Editing a minibinder against an HxlR family regulator

An isoleucine, followed by two prolines in a loop, marks this site on an HxlR family transcriptional regulator from an unclassified Paraburkholderia. The site continues across strands and onto helices bearing lysines and arginines. All structures and binding outcomes here were computed, and none was measured.

Target sequence: MDHTTLMVTEPNRHPKTSYTGTTSERDTFARDVLERVTSKWPLKVLQVVAETDQPLRFSRVHEQVDGISQKMLSQTLRMLEKEGLVTRTVFAQIPPRVEYEATKLGRDLLGEIVPVCRWIAARESAFVAARATFSCPTKPSES

Starting binder: MNEEEKKEIFLSALEELKELAKEAGVKITDISVFDDDEYWAAISFKRDEYPDSVIFTLEDIKEFIELLKEYLNQ

Folding the sequences together gives this model.
């Protein structure tokens, strides 16, 4: 019964979609997400929340991210929630209590980003050497 | 609704929340207000040794106001 009514929705069938604009829009979207997530606090906060399968209270996350302010942690957690990388559970009591948990999307994204970070870190000497060479280029020899 | 009206509504609700919290004996230690996609606040409450900060949109503020009003009508 179910197979006879299956509807197929094709993405990007919009007649006005520019081929250049559509590609540029996907690149812009991915860059935007990546920049948000790999900035100073979001990556660390996501790692902390994802390290356990148990929901964490705000104060526990704050405790584990050294040097972050409460204000910055709140902004970071809200951004991660908006991106679907964490979920927030609010307990309606006085005063309210809140807990955070990493989503599957958040754990999967972290699993893609952390290896890249490790790859770069393992090659710090190479990057430093390249920058030093660029700053002192070899001049053509005069004959 | 224009941006100025949205701001006024949000700040007015936040002020009502603060007043009711004070009446209810709820200790607020910090408030930060933000505007990105919408107005929201991070409100820190004294509960035990370390305060928890909770994110509030306008709808969250309205819900907490009702909870506080119910509590105060005990």
């Amino acid at each position: 019964m179910d197979h006879t009514t299956l509807m197929v929705t094709e993405p990007n069938r919009h007649p006005k979609t520019s081929y250049t604009g559509t590609t540029s829009e996907r690149d812009t979207f991915a860059r935007d997400v990546l920049e948000r997530v790999t900035s100073k606090w979001p990556l660390k906060v996501l790692q902390v929340v994802a390290e356990t399968d148990q929901p964490l209270r705000f104060s526990r996350v704050h405790e584990q991210v050294d040097g972050i302010s409460q204000k910055m942690l709140s902004q970071t957690l809200r951004m991660l929630e908006k991106e679907g990388l964490v979920t927030r559970t609010v307990f309606a009591q006085i005063p309210p209590r809140v807990e955070y948990e990493a989503t599957k999307l958040g754990r999967d994204l972290l699993g893609e980003i952390v290896p890249v970070c490790r790859w770069i870190a393992a090659r710090e000497s190479a990057f430093v050497a390249a920058r030093a060479t660029f700053s002192c280029p070899t001049k053509p020899s005069e004959s | 609704m224009n941006e100025e009206e949205k701001k006024e509504i949000f700040l007015s609700a936040l002020e009502e929340l603060k007043e009711l919290a004070k009446e209810a004996g709820v200790k607020i230690t910090d408030i930060s207000v933000f505007d990105d996609d919408e107005y929201w606040a991070a409100i820190s409450f004294k509960r035990d040794e370390y305060p928890d900060s909770v994110i509030f949109t306008l709808e969250d503020i309205k819900e907490f106001i009702e909870l506080l009003k119910e509590y105060l009508n005990q």

The 74-residue binder met the target with three strands, an acidic loop and its second helix. Each round edited the best design so far, called the template. Edited residues always belong to the binder, and their contact partners to the target.

Round 1 combined S32W, D36E, S44T and V54W. Ser32 had touched target Lys71, Asp36 Lys82, Ser44 Gln70, and Val54 Pro96 and Val98. The design ranked lower. Both tryptophans added contacts, but Glu36 traded the Lys82 salt bridge for a hydrogen bond to Gln75, possibly a poor exchange.

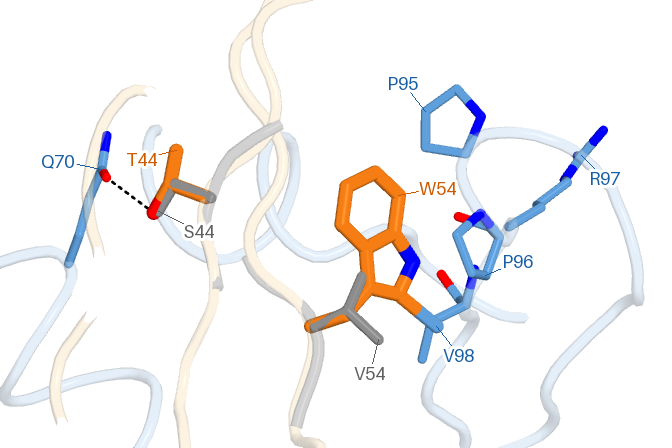
V54W and S44T near target Gln70 and Pro96, with old side chains gray, new ones orange and target residues blue. In every panel, a dashed line is a polar contact in that particular model; the text goes by what most predictions agree on, which may be fewer bonds.

Round 2 tried D36K, D37E, R47Y and F56W. Both aspartates had paired with target Lys82, Arg47 had contacted Pro95 and Pro96, and Phe56 had grazed Pro96. Predicted binding was about unchanged. Lys36 found no steady partner, Glu37 kept its salt bridge, Tyr47 met Ile94 and Pro95, and Trp56 met Val90 and Pro96. Gains and losses may have cancelled.

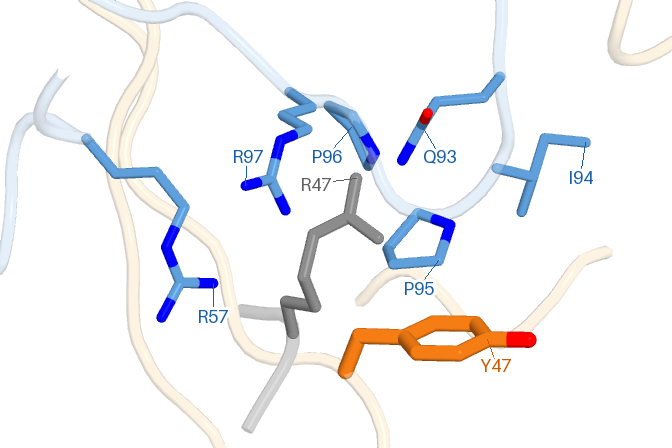
R47Y beside target Arg57, Ile94 and Pro95.

Round 3 made only D36L, replacing a loop aspartate paired with target Lys82. This was predicted to impair binding. Leucine merely brushed the lysine, suggesting that the negative charge had been useful.

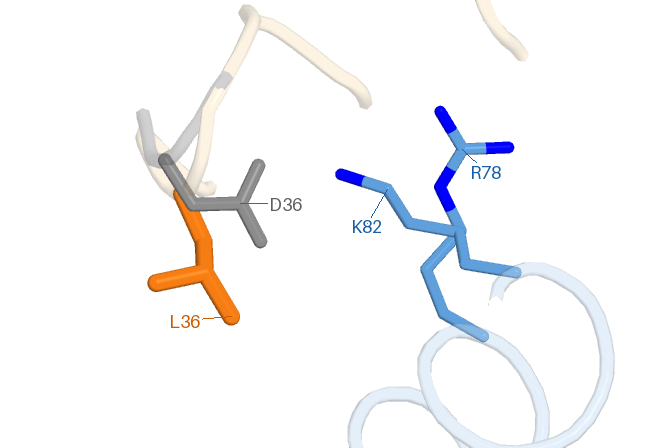
D36L near target Arg78 and Lys82.

Round 4 brought F34Q, D36Q, F45V and I55Y. Phe34 had lain against target Lys71 and Gln75, Asp36 against Lys82, Phe45 against both prolines, and Ile55 against Arg78. The modelled interaction got much weaker. Gln34 hydrogen-bonded to Gln75 and Tyr55 to Glu81, but these bonds apparently could not replace the lost aromatic packing and salt bridge.

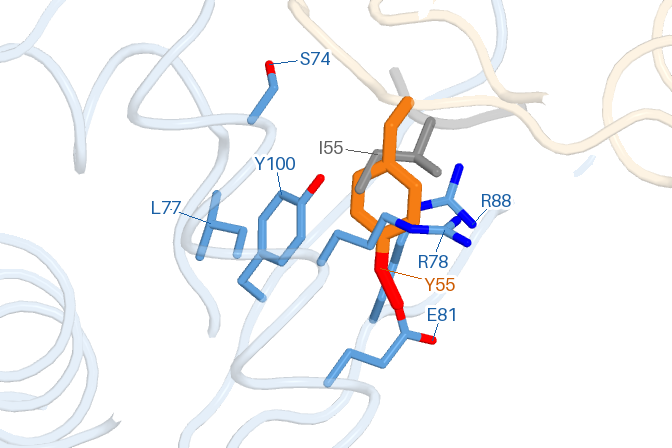
I55Y among target Arg78, Glu81 and Arg88.

Round 5 tested F34W, W40Y, R47E and I55V. Phe34 and Trp40 had shared target Gln75, Arg47 had bonded to the proline backbone, and Ile55 had touched Arg78. The set was expected to hurt. Neither new aromatic reached Gln75, Glu47 lacked the backbone bonds, and Val55 turned to Phe58 and Ser74. Poorer coverage of Gln75 may have contributed.

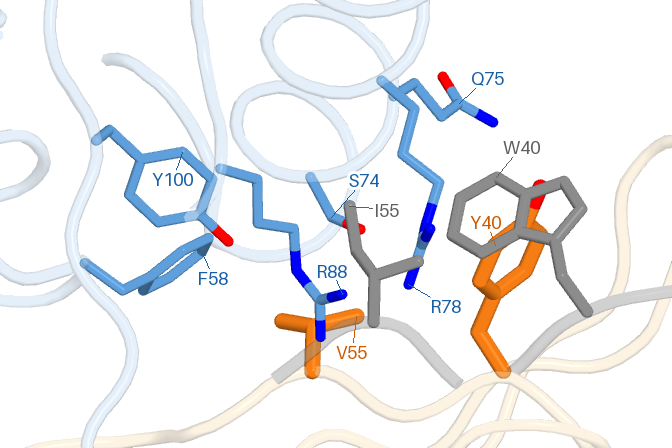
I55V and W40Y with target Phe58, Gln75 and Arg78.

Round 6 made R47F in the second strand. Arg47 had rested on target Pro95 and hydrogen-bonded to the backbone of both prolines, close to Arg57. The edit was predicted to improve binding and entered the template. Phe47 gave up the hydrogen bonds but stayed against Pro95. Aromatic rings suit proline, and removing a positive charge probably relieved repulsion from Arg57.

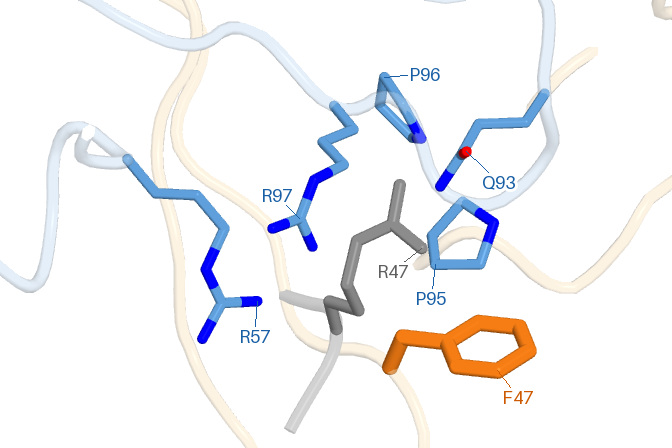
R47F beside target Arg57, Pro95 and Pro96.

Round 7 applied D36Y, F47Y, F64I and Y71W. Asp36 had paired with target Lys82, while the three aromatics had lined the loop from Ile94 to Pro96. The result ranked far lower. Tyr47 gained a bond to the Pro96 backbone and Trp71 kept Ile94, but Tyr36 lost Lys82 and Ile64 lost Ile94, which were plausible costs.

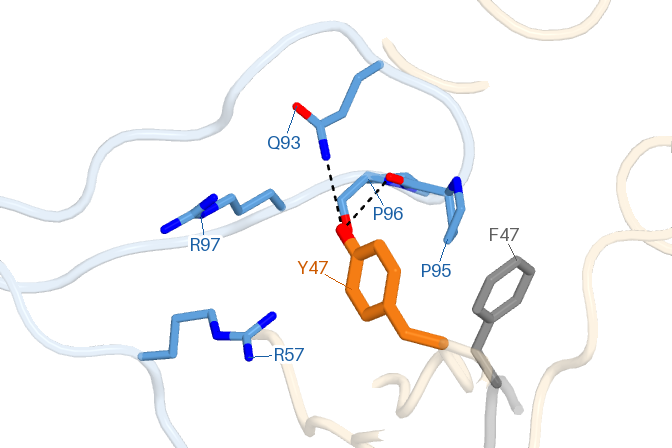
F47Y next to target Pro95 and Pro96.

Round 8 combined F47K, S53E, V54W and F56Y. Phe47 had touched target Pro95, Ser53 Phe58, and both Val54 and Phe56 Val98. These edits were expected to hurt considerably. Trp54 added Arg97, but Lys47 lost steady contact, Tyr56 left Val98, and binder Asp52 lost its bonds to Ser59. The returning positive charge and bulkier third strand may both have interfered.

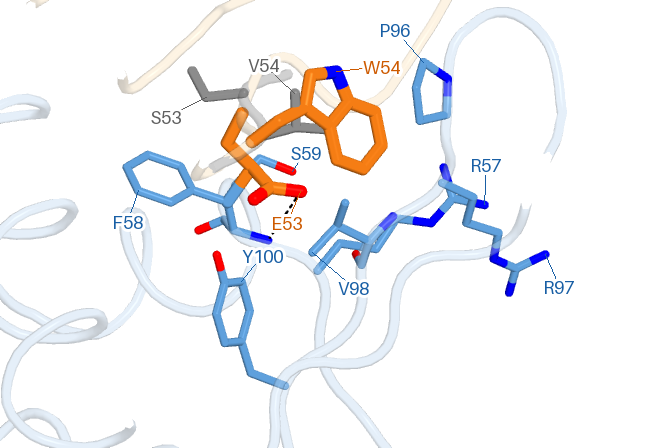
V54W and S53E near target Phe58, Ser59 and Val98.

Round 9 tried F34L alone, at the first-strand ring lying by target Lys71. The modelled interaction became much weaker. Leu34 still touched Lys71, but binder Asp36 lost its Lys82 salt bridge, so the ring may have helped position the nearby acidic loop.

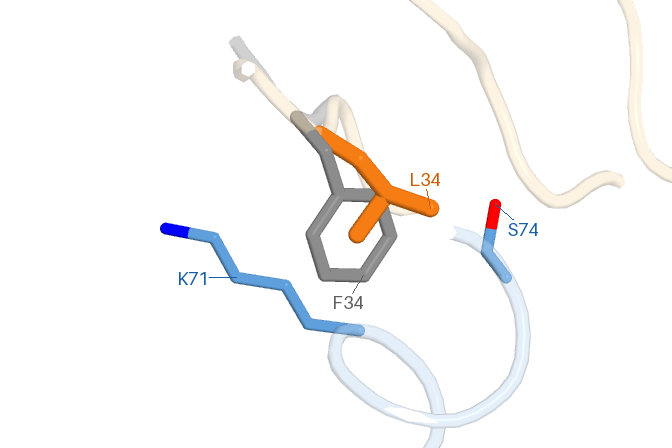
F34L by target Lys71 and Ser74, with the old binder laid onto the new pose.

Round 10 introduced A42L, F56Y, F64Q and L67A. Ala42 had scarcely reached target Gln70 and Ser74, Phe56 had touched Val98, and Phe64 and Leu67 had leaned on the Ile94 loop. The design ranked higher, and all four edits joined R47F in the template. Leu42 nestled among Phe58, Gln70, Lys71 and Ser74, Tyr56 kept Val98, Gln64 hydrogen-bonded to the Gln93 backbone, and Ala67 retained only Ala92. Filling space with leucine was a plausible gain, although no edit was tested alone.

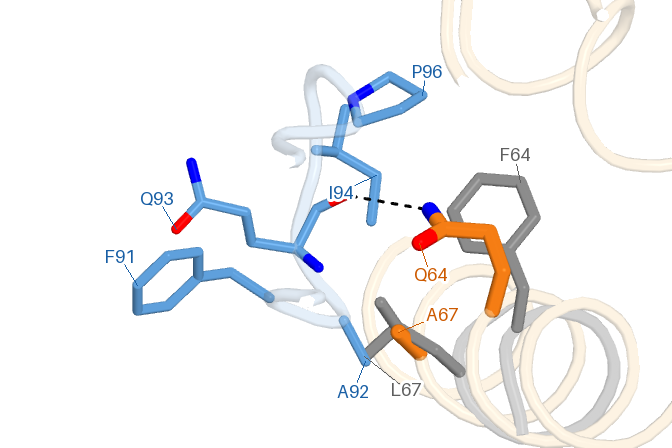
F64Q and L67A along target Ala92, Gln93 and Ile94.

Round 11 tested D36Y, W40D, F47L and L68M. Asp36 had held target Lys82, Trp40 had spanned Ser74, Gln75 and Arg78, and Phe47 and Leu68 had shared Ile94. The set was predicted to impair binding severely. Asp40 formed a salt bridge with Arg78, which Tyr36 also touched, while Leu47 lost Ile94. The new charge pair probably could not offset losing Lys82 and broad packing.

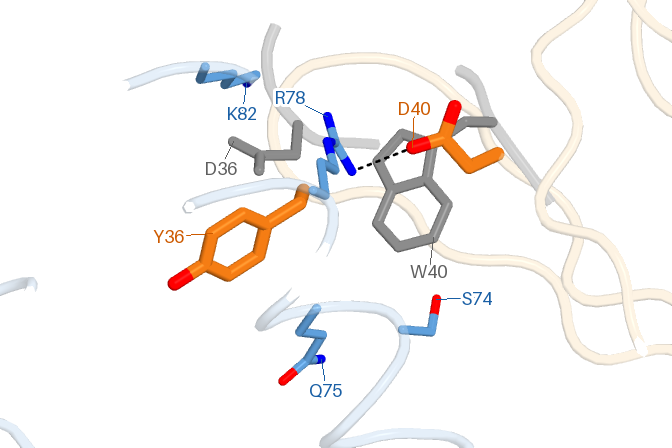
W40D and D36Y facing target Gln75, Arg78 and Lys82.

Round 12 made F45W, P51R, D52W and E63F. Phe45 had touched target Pro96, Asp52 had hydrogen-bonded to Ser59, and Pro51 and Glu63 had skimmed Ser59 and Ala92 respectively. This design ranked much lower. Trp45 kept Pro96 and Phe63 settled on Ala92, but Arg51 had no steady partner and Trp52 turned to the prolines. Abandoning Ser59 was a likely cost.

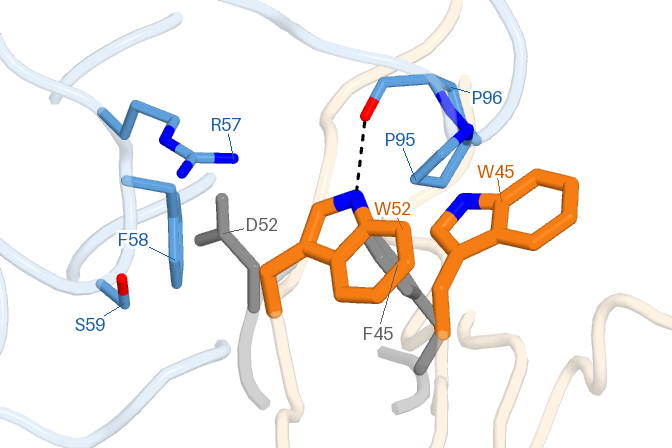
D52W and F45W near target Ser59, Pro95 and Pro96.

Round 13 brought D37N, Q64R, L68Q and Y71M. Asp37 had paired with target Lys82, Gln64 had bonded to Gln93, and Leu68 and Tyr71 had pressed against Ile94. The modelled interaction weakened sharply. Arg64 only grazed Ile94 and the others made no lasting contact, suggesting that the second helix had lost its hold on the loop.

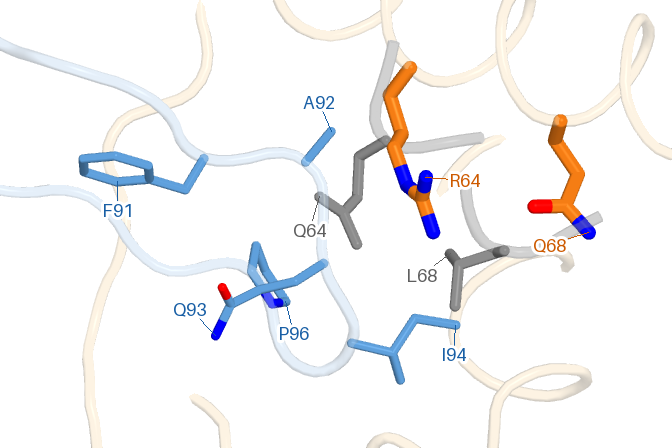
Q64R and L68Q beside target Gln93 and Ile94.

Round 14 combined F34W, I43L, S53D and I55E. Phe34 had touched target Lys71 and Gln75, Ser53 had bonded to Gln70, and Ile55 had sat among Phe58, Ser74 and Leu77. Ile43 had no steady partner. The edits were expected to hurt. Glu55 bonded to Ser74, Tyr100 and Arg78, but Trp34 left Gln75 and Asp53 left Gln70. Stripping water from the new acids may have cost more than those bonds returned.

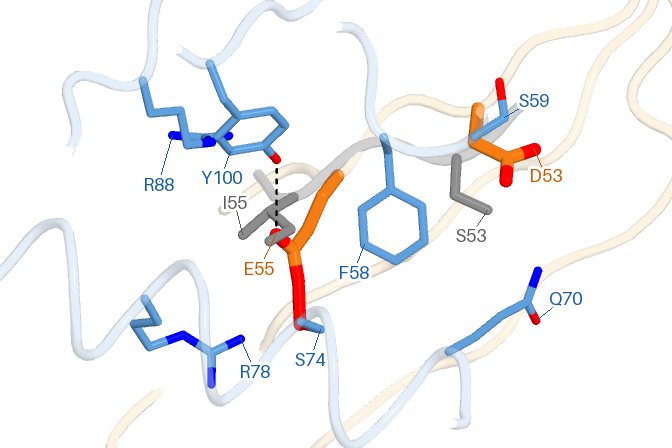
I55E and S53D among target Phe58, Ser74, Arg78 and Tyr100.

Round 15 tried W40F, F47Y, A67E and L68E. Trp40 had covered target Ser74, Gln75 and Arg78, while the others had lined Ala92 to Pro95. The variant ranked far lower. Phe40 and both glutamates kept their predecessors' partners, though Tyr47 lost Ile94 and binder Asp36 its Lys82 salt bridge. Charges against nonpolar Ala92 and Ile94 were probably unfavorable.

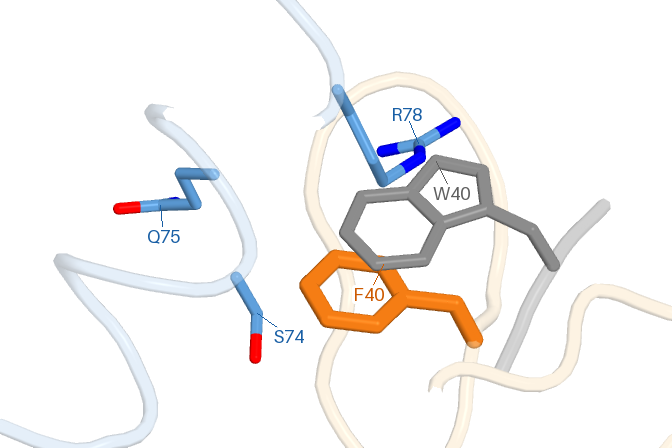
W40F against target Ser74, Gln75 and Arg78.

Round 16 applied D37G, F47E, I55M and D60V. Asp37 and Asp60 had paired with target Lys82 and Arg88 respectively, Phe47 had touched Ile94 and Pro95, and Ile55 had lain by Phe58 and Leu77. The ranking hardly moved, and the template stayed. Gly37 and Glu47 lost steady contact, Met55 met Arg78 and Arg88, and Val60 kept Val90. The binder shifted, bringing its Phe45 and Tyr50 onto Pro95, which perhaps compensated.

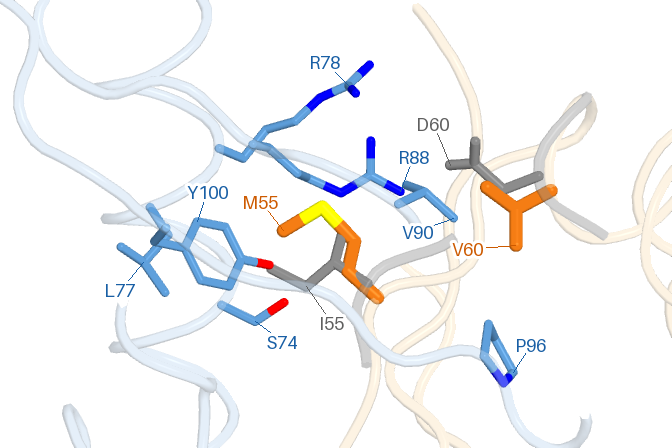
I55M and D60V near target Arg78, Arg88 and Val90.

Round 17 made I55T in the third strand, where isoleucine had contacted target Phe58, Ser74 and Leu77. Predicted binding stayed about level, and the edit was not kept. Thr55 retained Phe58 and the backbone bond to Arg88, and a new hydrogen bond to Tyr100 may have balanced the reduced packing.

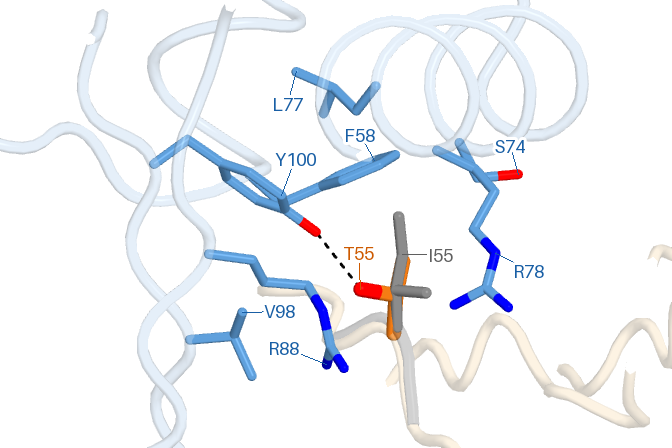
I55T with target Phe58, Arg88 and Tyr100.

The best design came from round 10. It carried A42L, R47F, F56Y, F64Q and L67A, ranked far higher than the start, and had a confidently predicted interface.

Final binder: MNEEEKKEIFLSALEELKELAKEAGVKITDISVFDDDEYWALISFKFDEYPDSVIYTLEDIKEQIEALKEYLNQ

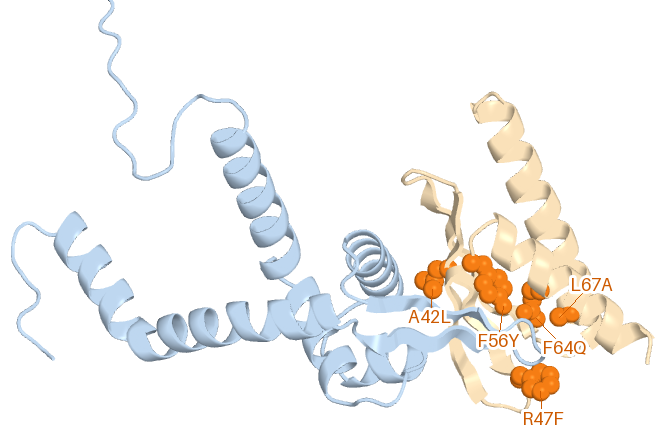
The final complex, with the target pale blue, the binder pale orange and side chains differing from the start as orange spheres.

The predictions favored covering the target's helical face with large hydrophobic side chains: binder Phe34, Trp40 and Leu42. Around target Ile94 and its prolines, they favored binder Phe45, Phe47, Val54, Leu68 and Tyr71. The preferred polar groups had specific partners, with binder Asp36 meeting Lys82, Asp52 meeting Ser59, and Gln64 meeting the Gln93 backbone. Binder position 55 bonded to Arg88 through the backbone and accepted isoleucine or threonine.

Single edits gave the clearest evidence, at binder positions 34, 36, 47 and 55, while the rest was inferred from combinations. On that basis, the predictions argued against removing the ring at 34 or the aspartate at 36, placing a positive charge near target Arg57, or setting charged side chains against target Ile94.